Client: The target is coenzyme PQQ synthesis protein D (PqqD) from Sphingomonadaceae: MIVRKQGDWLTASVGDEVLMMSADHGTYVGLNAVGARIWTLLDEIDDREDLCARLCEEFTVTPEVCAREVTMFLDALAAQGAIISEPSGGRSP

The starting antibody Fv, numbered sequentially along each chain, is: VH: QVQLQESGPGLVKPSETLSLTCTVSGFSDDYASWHWVRQAPGKGLEWLGVIYSSGMKAYNTPFTSRLTISVDTSKNQFSLKLSSVTAADTAVYYCARSEDGSIDHWGQGTLVTVSS VL: EIVLTQSPDFQSVTPKEKVTITCRASQSVDDKFHWYQQKPDQSPKLLIKHASTLVSGIPSRFSGSGSGTDFTLTINSLEAEDAATYYCQQSLYTPLTFGQGTKLEIK

Backbone model:
């Protein structure tokens, strides 16, 4: 399962959160601390399972909770046009 | 079955903050997203913003400096605050739910009038 | 933002006729495209989701077609209760955007 960033997003940190705006999109996006970390990790990691494994270590959560939270954030990011993933819903054989 | 109900003052003075709450009853999937949409009298539908179950928020750019969407999960509510209102903000405000990009549940709508 | 343009803005129709409403997107939205009916003083009601999927409880005289940029809502054999304003909507990317609406009246 491959996930990649797309679009030109301007970001600013406010505490643990990130604010994002795209010149090409008409939206202003707010990421909480977990979403902000996922956004940063996508610069290093493009495999969904590897992303989940890294977040499980960083946040000390079960793999099941991690997979669910990652799926929810990736789906929301895709709805902003901020990522491309295969297939929709975050799974591929 | 999911049901949505808007509540808040129907009259707001110019320059003040419009504040609405949407109370959600019934169960929804973890992947649902929660939207605010408005409709000025005699006009079309205008999307304002969304909060996802993940906590991510997105706002329509013209409203970025004035709009805040928040959630209170303990009360099954999400809220809208729109600051510095003018007569142009007079509209029926809908809260709404989406699971798959389509908006399959709409609140009843509440008219908010901005007038001196 | 993705602009949706509906045609016509207004149509006066006779009961039992076939009605066609079109919507064009400023860029491809794949099948992330939906149709709504709104009667006076009511909330919008979802009719068709993902271009062509009829929502449960909606009469079978409603159908949708299209993909990419050109979409059509069809009402086969219009009934008096179908007098309403119809909106298209895309959900490929936020901001979610709506067409300007098509008002249908009964002659």
């Amino acid at each position: 399962m491959i996930v990649r960033k797309q679009g030109d997003w301007l970001t600013a940190s406010v505490g643990d959160e990130v604010l994002m705006m795209s010149a090409d999109h008409g939206t202003y996006v707010g990421l909480n601390a977990v979403g902000a970390r996922i956004w940063t990790l996508l610069d290093e990691i493009d495999d969904r399972e590897d992303l989940c494994a890294r977040l499980c270590e960083e946040f000390t959560v079960t793999p099941e909770v991690c997979a669910r939270e990652v799926t929810m954030f990736l789906d929301a990011l895709a709805a902003q046009g901020a990522i491309i993933s295969e297939p929709s819903g975050g799974r591929s054989p | 079955q999911v049901q949505l109900q808007e509540s808040g003052p129907g009259l707001v003075k110019p320059s003040e903050t419009l504040s609405l709450t949407c109370t959600v009853s019934g169960f929804s999937d973890d992947y649902a997203s929660w939207h605010w949409v408005r409709q000025a009298p005699g006009k079309g539908l205008e999307w304002l913003g969304v909060i996802y179950s993940s906590g991510m928020k997105a706002y329509n750019t013209p409203f970025t400096s004035r709009l805040t969407i928040s959630v209170d999960t303990s009360k099954n509510q999400f809220s809208l605050k729109l600051s510095s209102v003018t007569a142009a903000d007079t509209a029926v405000y809908y809260c709404a739910r989406s699971e798959d990009g389509s908006i399959d549940h709409w609140g009843q709508g509440t008219l908010v009038t901005v007038s001196s | 933002e993705i602009v949706l343009t509906q045609s016509p803005d207004f149509q006066s129709v006779t009961p039992k006729e076939k009605v066609t409403i079109t919507c064009r997107a400023s860029q491809s939205v794949d099948d992330k495209f939906h149709w709504y009916q709104q009667k006076p003083d009511q909330s919008p009601k979802l009719l068709i989701k993902h271009a062509s999927t009829l929502v449960s409880g909606i009469p079978s005289r409603f159908s949708g077609s299209g993909s990419g940029t050109d979409f059509t809502l069809t009402i086969n054999s219009l009934e008096a209760e179908d007098a309403a304003t119809y909106y298209c909507q895309q959900s490929l990317y936020t901001p979610l955007t709506f067409g300007q609406g098509t008002k249908l009246e009964i002659k």

Consultant: All structures and binding effects here are computed, and it would take experiments to confirm them.

Client: What does changing VH alanine 58 to tyrosine do?

Consultant: Predicted affinity is lower. Ala58, in CDR-H2, just grazes the target's Tyr28, Val29 and Gln80. With tyrosine there is no reliable model of the complex, possibly because the ring has too little room.

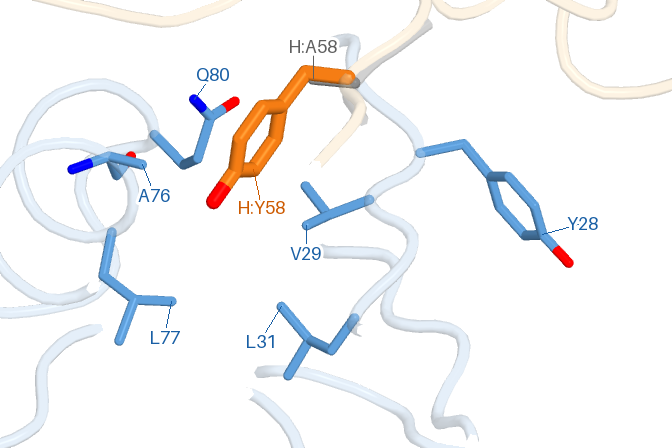
VH alanine 58 to tyrosine, overlaid on the parent's pose near target Tyr28, Val29 and Gln80, with the old side chain gray, the new one orange and the target blue. Throughout, dashed lines are the polar contacts of just the one model drawn; a bond that most other predictions lack is treated as absent in the text.

Client: And VH tyrosine 52 to phenylalanine?

Consultant: That is expected to be a weaker binder. This CDR-H2 tyrosine rests against target Ala76 and hydrogen-bonds to target Gln80. The variant's pose is uncertain, but phenylalanine lacks only the hydroxyl, which suggests that the hydrogen bond matters.

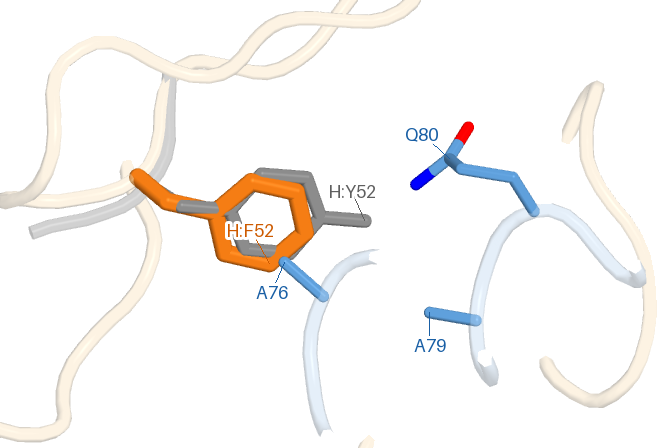
VH tyrosine 52 to phenylalanine, overlaid on the parent's pose beside target Ala76, Ala79 and Gln80.

Client: What about VH tyrosine 59 to phenylalanine with VL tyrosine 93 to glycine?

Consultant: The calculation disfavors the pair. In the parent, VH Tyr59 bonds backbone to backbone with target Tyr28, while VL Tyr93, in CDR-L3, lies against target His25 and Gly81. The variant cannot be placed reliably. Glycine removes a ring and may loosen its loop, but either substitution could be responsible.

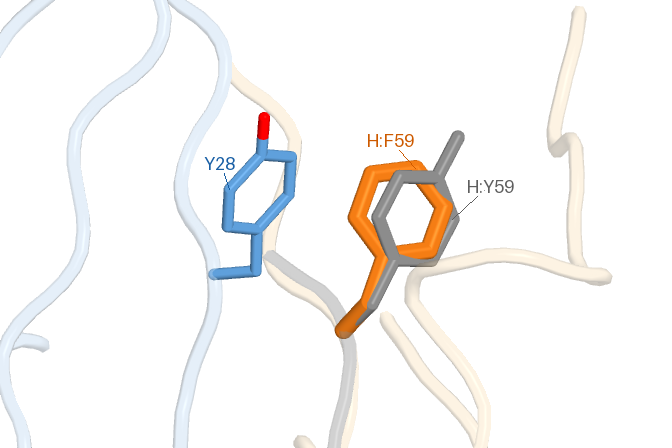
VH tyrosine 59 to phenylalanine, beside target Tyr28.

Client: How about VH serine 53 to alanine with VH tyrosine 59 to methionine?

Consultant: Predicted affinity is much higher, and this design becomes the parent. Where serine only brushes target Met72, alanine packs against it. Methionine keeps the backbone bond to target Tyr28 and adds packing against that residue. Both may improve the nonpolar fit of CDR-H2, though their contributions cannot be separated.

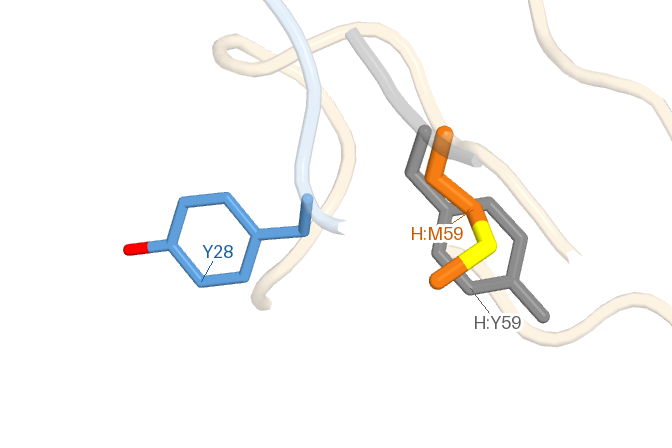
VH tyrosine 59 to methionine, beside target Tyr28.

Client: What happens with VL proline 95 to alanine?

Consultant: It is expected to be a much weaker binder. This CDR-L3 proline sits against target Gly26 and Thr27, and no dependable pose emerges with alanine. The ring probably supplies contact surface while holding the loop in shape.

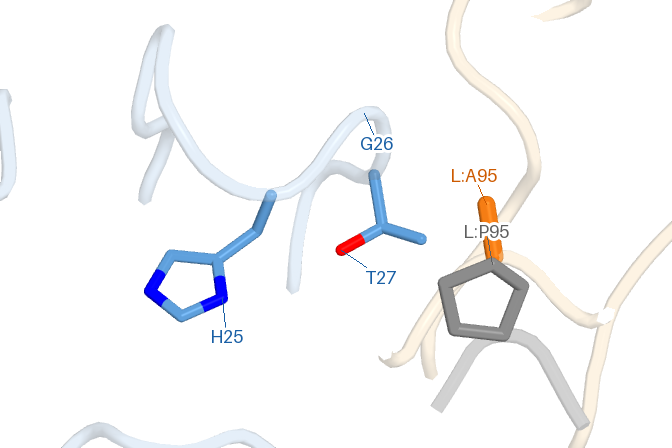
VL proline 95 to alanine, near target His25, Gly26 and Thr27.

Client: And VH methionine 56 to asparagine?

Consultant: That is strongly disfavored by the calculation. Methionine reaches from CDR-H2 into a largely hydrophobic patch formed by the target's strand residues Val29 and Leu31 and helix residues Phe73, Ala76, Leu77 and Gln80. Asparagine leaves the complex unresolved, and is probably too short and polar for this surface.

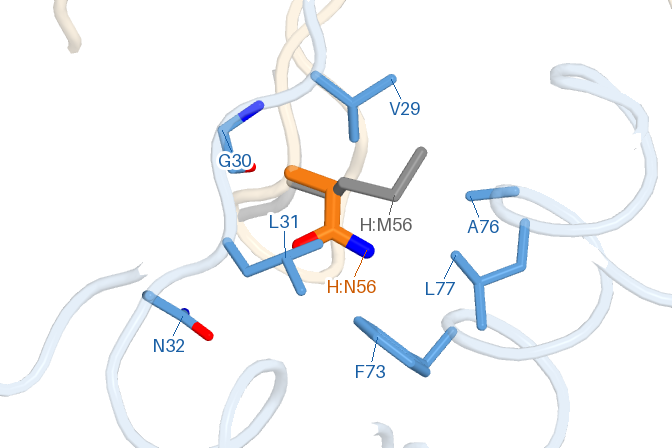
VH methionine 56 to asparagine, overlaid on the parent's pose among target Val29, Leu31, Phe73 and Leu77.

Client: What does VH serine 54 to glutamate do?

Consultant: Predicted affinity is about the same, so serine stays. Glutamate preserves the backbone hydrogen bond to target Asn32 and the packing against target Met72 and Phe73, and adds a salt bridge to target Arg91. However, VH Ala53 loses its packing with target Met72, as does VH Met56 with target Gln80. Those losses may cancel the gain.

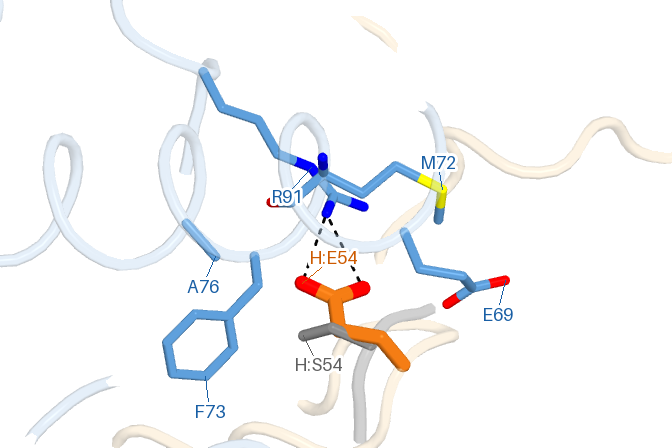
VH serine 54 to glutamate, near target Met72, Phe73 and Arg91.

Client: How does VL tyrosine 93 to leucine fare?

Consultant: It is favored by the calculation and is carried forward. Tyrosine lies against target Gly81, whereas leucine only skims target Ala78, Ala79 and Gly81. These contacts do not explain the improvement.

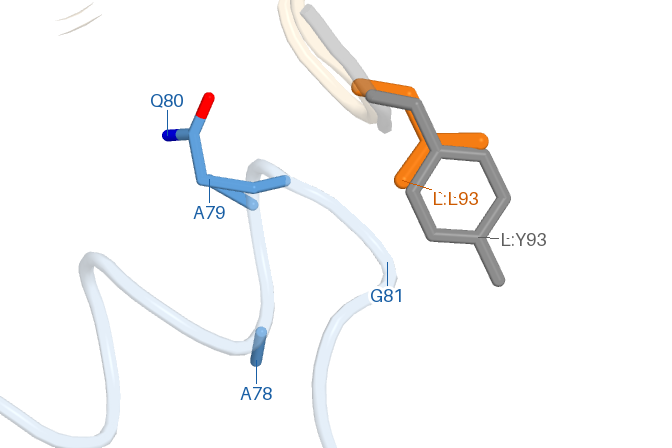
VL tyrosine 93 to leucine, near target Ala78, Ala79 and Gly81.

Client: And VH methionine 56 to leucine?

Consultant: This is expected to be a stronger binder, and it becomes the parent. Leucine keeps methionine's contacts with target Val29, Leu31, Phe73, Ala76 and Leu77 and restores packing against target Gln80, although VH Ser54 loses its backbone bond to target Asn32. A branched, less flexible hydrophobic side chain may fit the patch more snugly.

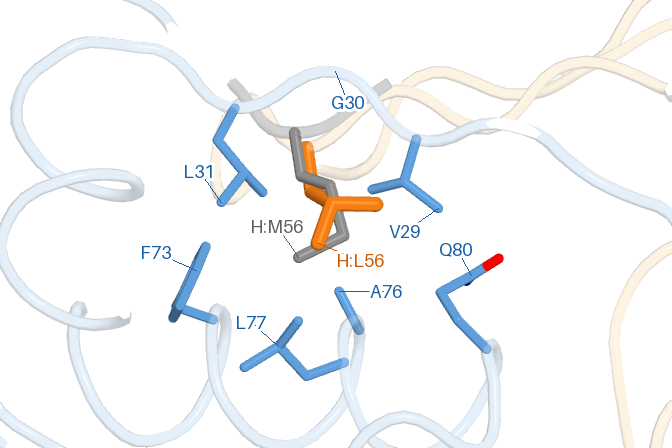
VH methionine 56 to leucine, among target Val29, Leu31, Phe73, Leu77 and Gln80.

Client: What about VH alanine 58 to methionine?

Consultant: Predicted affinity is far lower. Alanine lightly touches target Thr27, Tyr28, Val29 and Gln80, while methionine yields no trustworthy pose. The flanking VH residues 57 and 59 both bond to the backbone of a target strand, so extra bulk between them could pry that pairing apart.

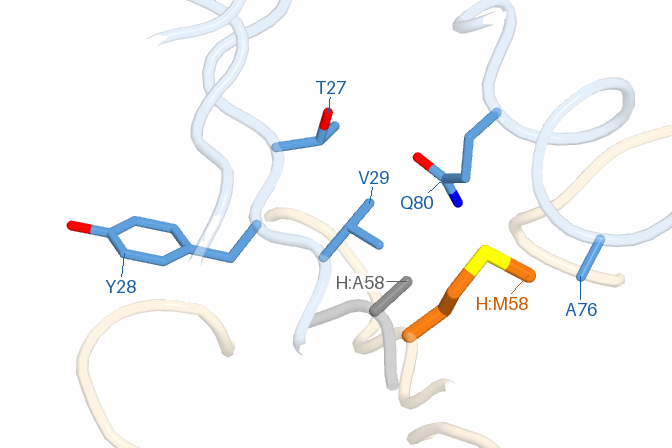
VH alanine 58 to methionine, near target Thr27, Val29 and Gln80.

Client: And VH alanine 58 to valine with VL threonine 94 to valine?

Consultant: The calculation strongly disfavors this design and settles on no clear pose. In the parent, VL Thr94 in CDR-L3 hydrogen-bonds to target Thr27 and Gln80 and pairs its backbone with target Ala79. Valine has a similar shape but no hydroxyl, and at VH 58 it adds bulk beside the target strand. Either could do the damage.

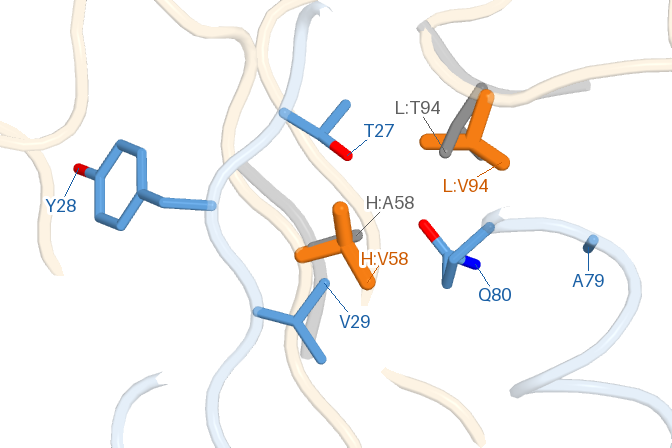
VL threonine 94 to valine and VH alanine 58 to valine, overlaid on the parent's pose near target Thr27, Val29, Ala79 and Gln80.

Client: What comes of VH methionine 59 to tyrosine with VH glycine 101 to serine?

Consultant: Predicted affinity is lower. Tyrosine retains both the backbone bond and the packing with target Tyr28, and position 101, in CDR-H3, makes no consistent target contact either way. The VH framework residues Phe63 and Leu67 do lose their backbone hydrogen bonds to target Tyr28. That may explain the decline, but it cannot be assigned to one substitution.

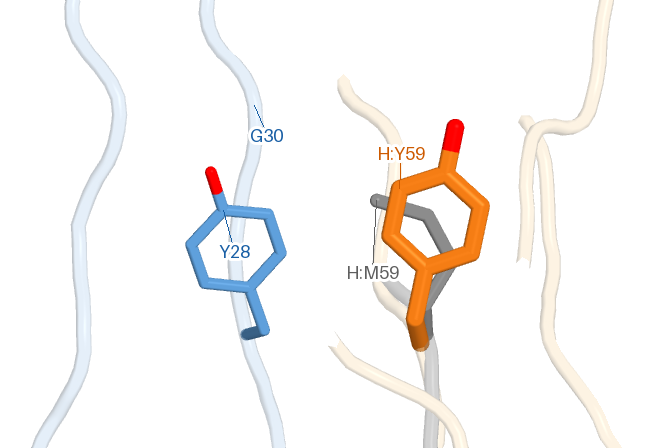
VH methionine 59 to tyrosine, near target Tyr28 and Gly30.

Client: How about VH aspartate 30 to leucine with VH leucine 56 to lysine?

Consultant: That is expected to be a far weaker binder. VH Asp30, in CDR-H1, only grazes target Met72, whereas VH Leu56 occupies the hydrophobic patch. Burying lysine's charge there is the likelier problem, though the variant has no reliable pose and the two effects are not separated.

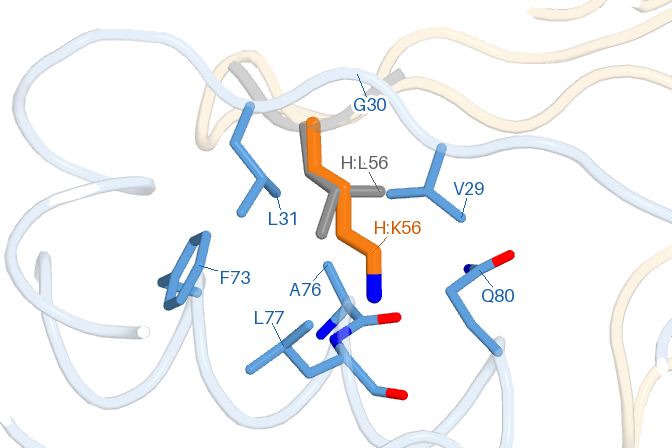
VH leucine 56 to lysine, overlaid on the parent's pose among target Val29, Leu31, Phe73 and Leu77.

Client: And VH alanine 58 to proline?

Consultant: It is heavily disfavored by the calculation. Alanine's light contacts with the target strand and target Gln80 give way to an uncertain pose. Proline adds bulk and restricts the backbone, which would plausibly distort the strand pairing on either side.

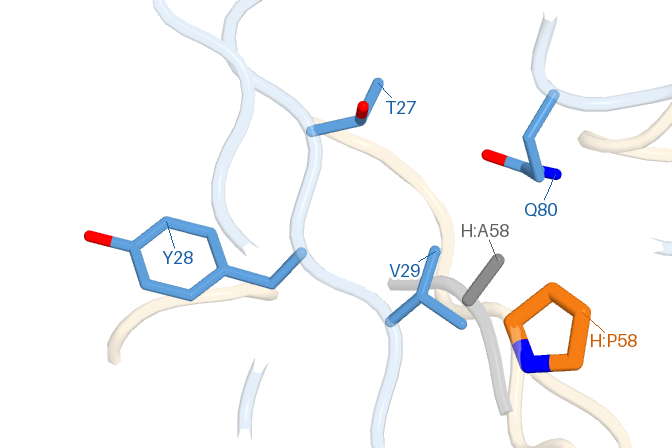
VH alanine 58 to proline, near target Thr27, Tyr28, Val29 and Gln80.

Client: What about VH alanine 58 to leucine?

Consultant: Predicted affinity is much lower. Leucine packs against target Thr27, Val29 and Gln80, which alanine only brushes, and VH Lys57 gains a salt bridge to target Glu17 and packing with target Gly30. But VH Tyr52 loses its hold on target Ala76 and Gln80, and VH Leu56 loses target Leu31. The larger side chain seems to gain contacts by displacing more valuable ones.

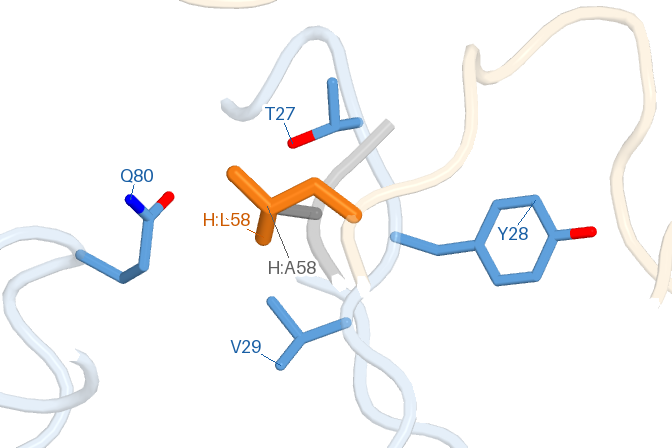
VH alanine 58 to leucine, near target Thr27, Tyr28, Val29 and Gln80.

Client: What does VH lysine 57 to glutamine do?

Consultant: The calculation disfavors it. The backbone bond to target Gly30 persists, but VH Phe63 and Leu67 lose their bonds to target Tyr28. The local contact does not explain this, so the effect may be indirect.

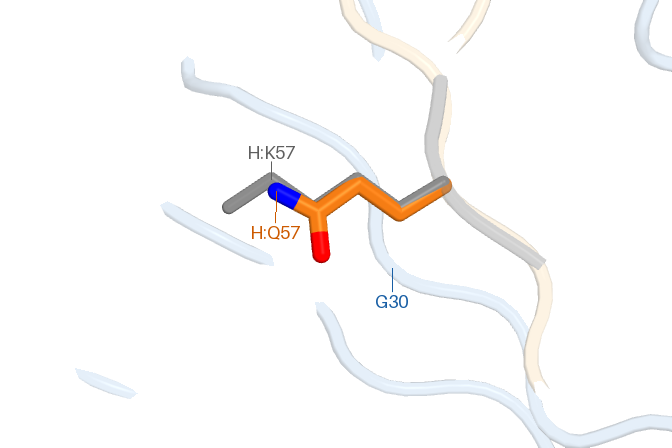
VH lysine 57 to glutamine, beside target Gly30.

Client: And VH leucine 56 to asparagine with VL threonine 94 to serine?

Consultant: A much weaker binder is expected, with no dependable pose. Asparagine gives up leucine's hydrophobic surface. Serine keeps a hydroxyl that could bond to target Thr27 and Gln80, but lacks threonine's methyl group. Since asparagine alone is strongly disfavored in an earlier parent, it may be enough to explain this result.

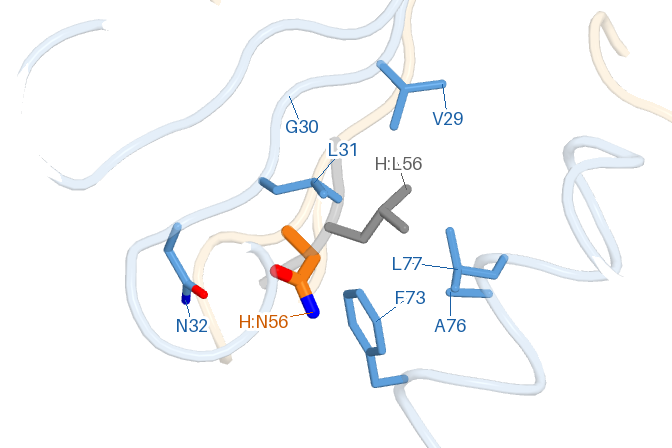
VH leucine 56 to asparagine, overlaid on the parent's pose among target Val29, Leu31, Phe73 and Leu77.

Client: Which design comes out best overall?

Consultant: It combines VH serine 53 to alanine, methionine 56 to leucine and tyrosine 59 to methionine with VL tyrosine 93 to leucine. Its interface is modelled with confidence, and its predicted affinity is much higher than the starting design's. The sequence is: VH: QVQLQESGPGLVKPSETLSLTCTVSGFSDDYASWHWVRQAPGKGLEWLGVIYASGLKAMNTPFTSRLTISVDTSKNQFSLKLSSVTAADTAVYYCARSEDGSIDHWGQGTLVTVSS VL: EIVLTQSPDFQSVTPKEKVTITCRASQSVDDKFHWYQQKPDQSPKLLIKHASTLVSGIPSRFSGSGSGTDFTLTINSLEAEDAATYYCQQSLLTPLTFGQGTKLEIK

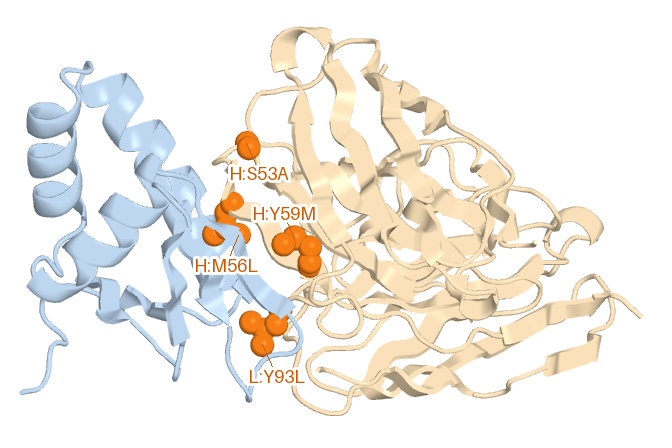
The final complex, with the target pale blue, the binder pale orange and the side chains that differ from the start as orange spheres.

Client: So what does this target want from a binder?

Consultant: The predictions favor an interface built around CDR-H2, with the backbones of VH 57, 59 and 61 bonded to target Gly30, Tyr28 and Gly26. VH 56 needs a hydrophobic side chain for the patch between the target's strand and helix, leucine being the best tried. Lysine is preferred to glutamine at VH 57, and VH Ala53 and Met59 are favored as a pair. Target Gln80 is met by hydrogen bonds from VH Tyr52 and VL Thr94, although the threonine is never changed alone. Elsewhere in CDR-L3, the predictions favor VL Leu93 and Pro95.

They argue against anything larger than alanine at VH 58, polar or charged residues at VH 56, and removing the hydroxyl of VH Tyr52 or the ring of VL Pro95. Added salt bridges bring no predicted gain here when existing packing is lost along the way.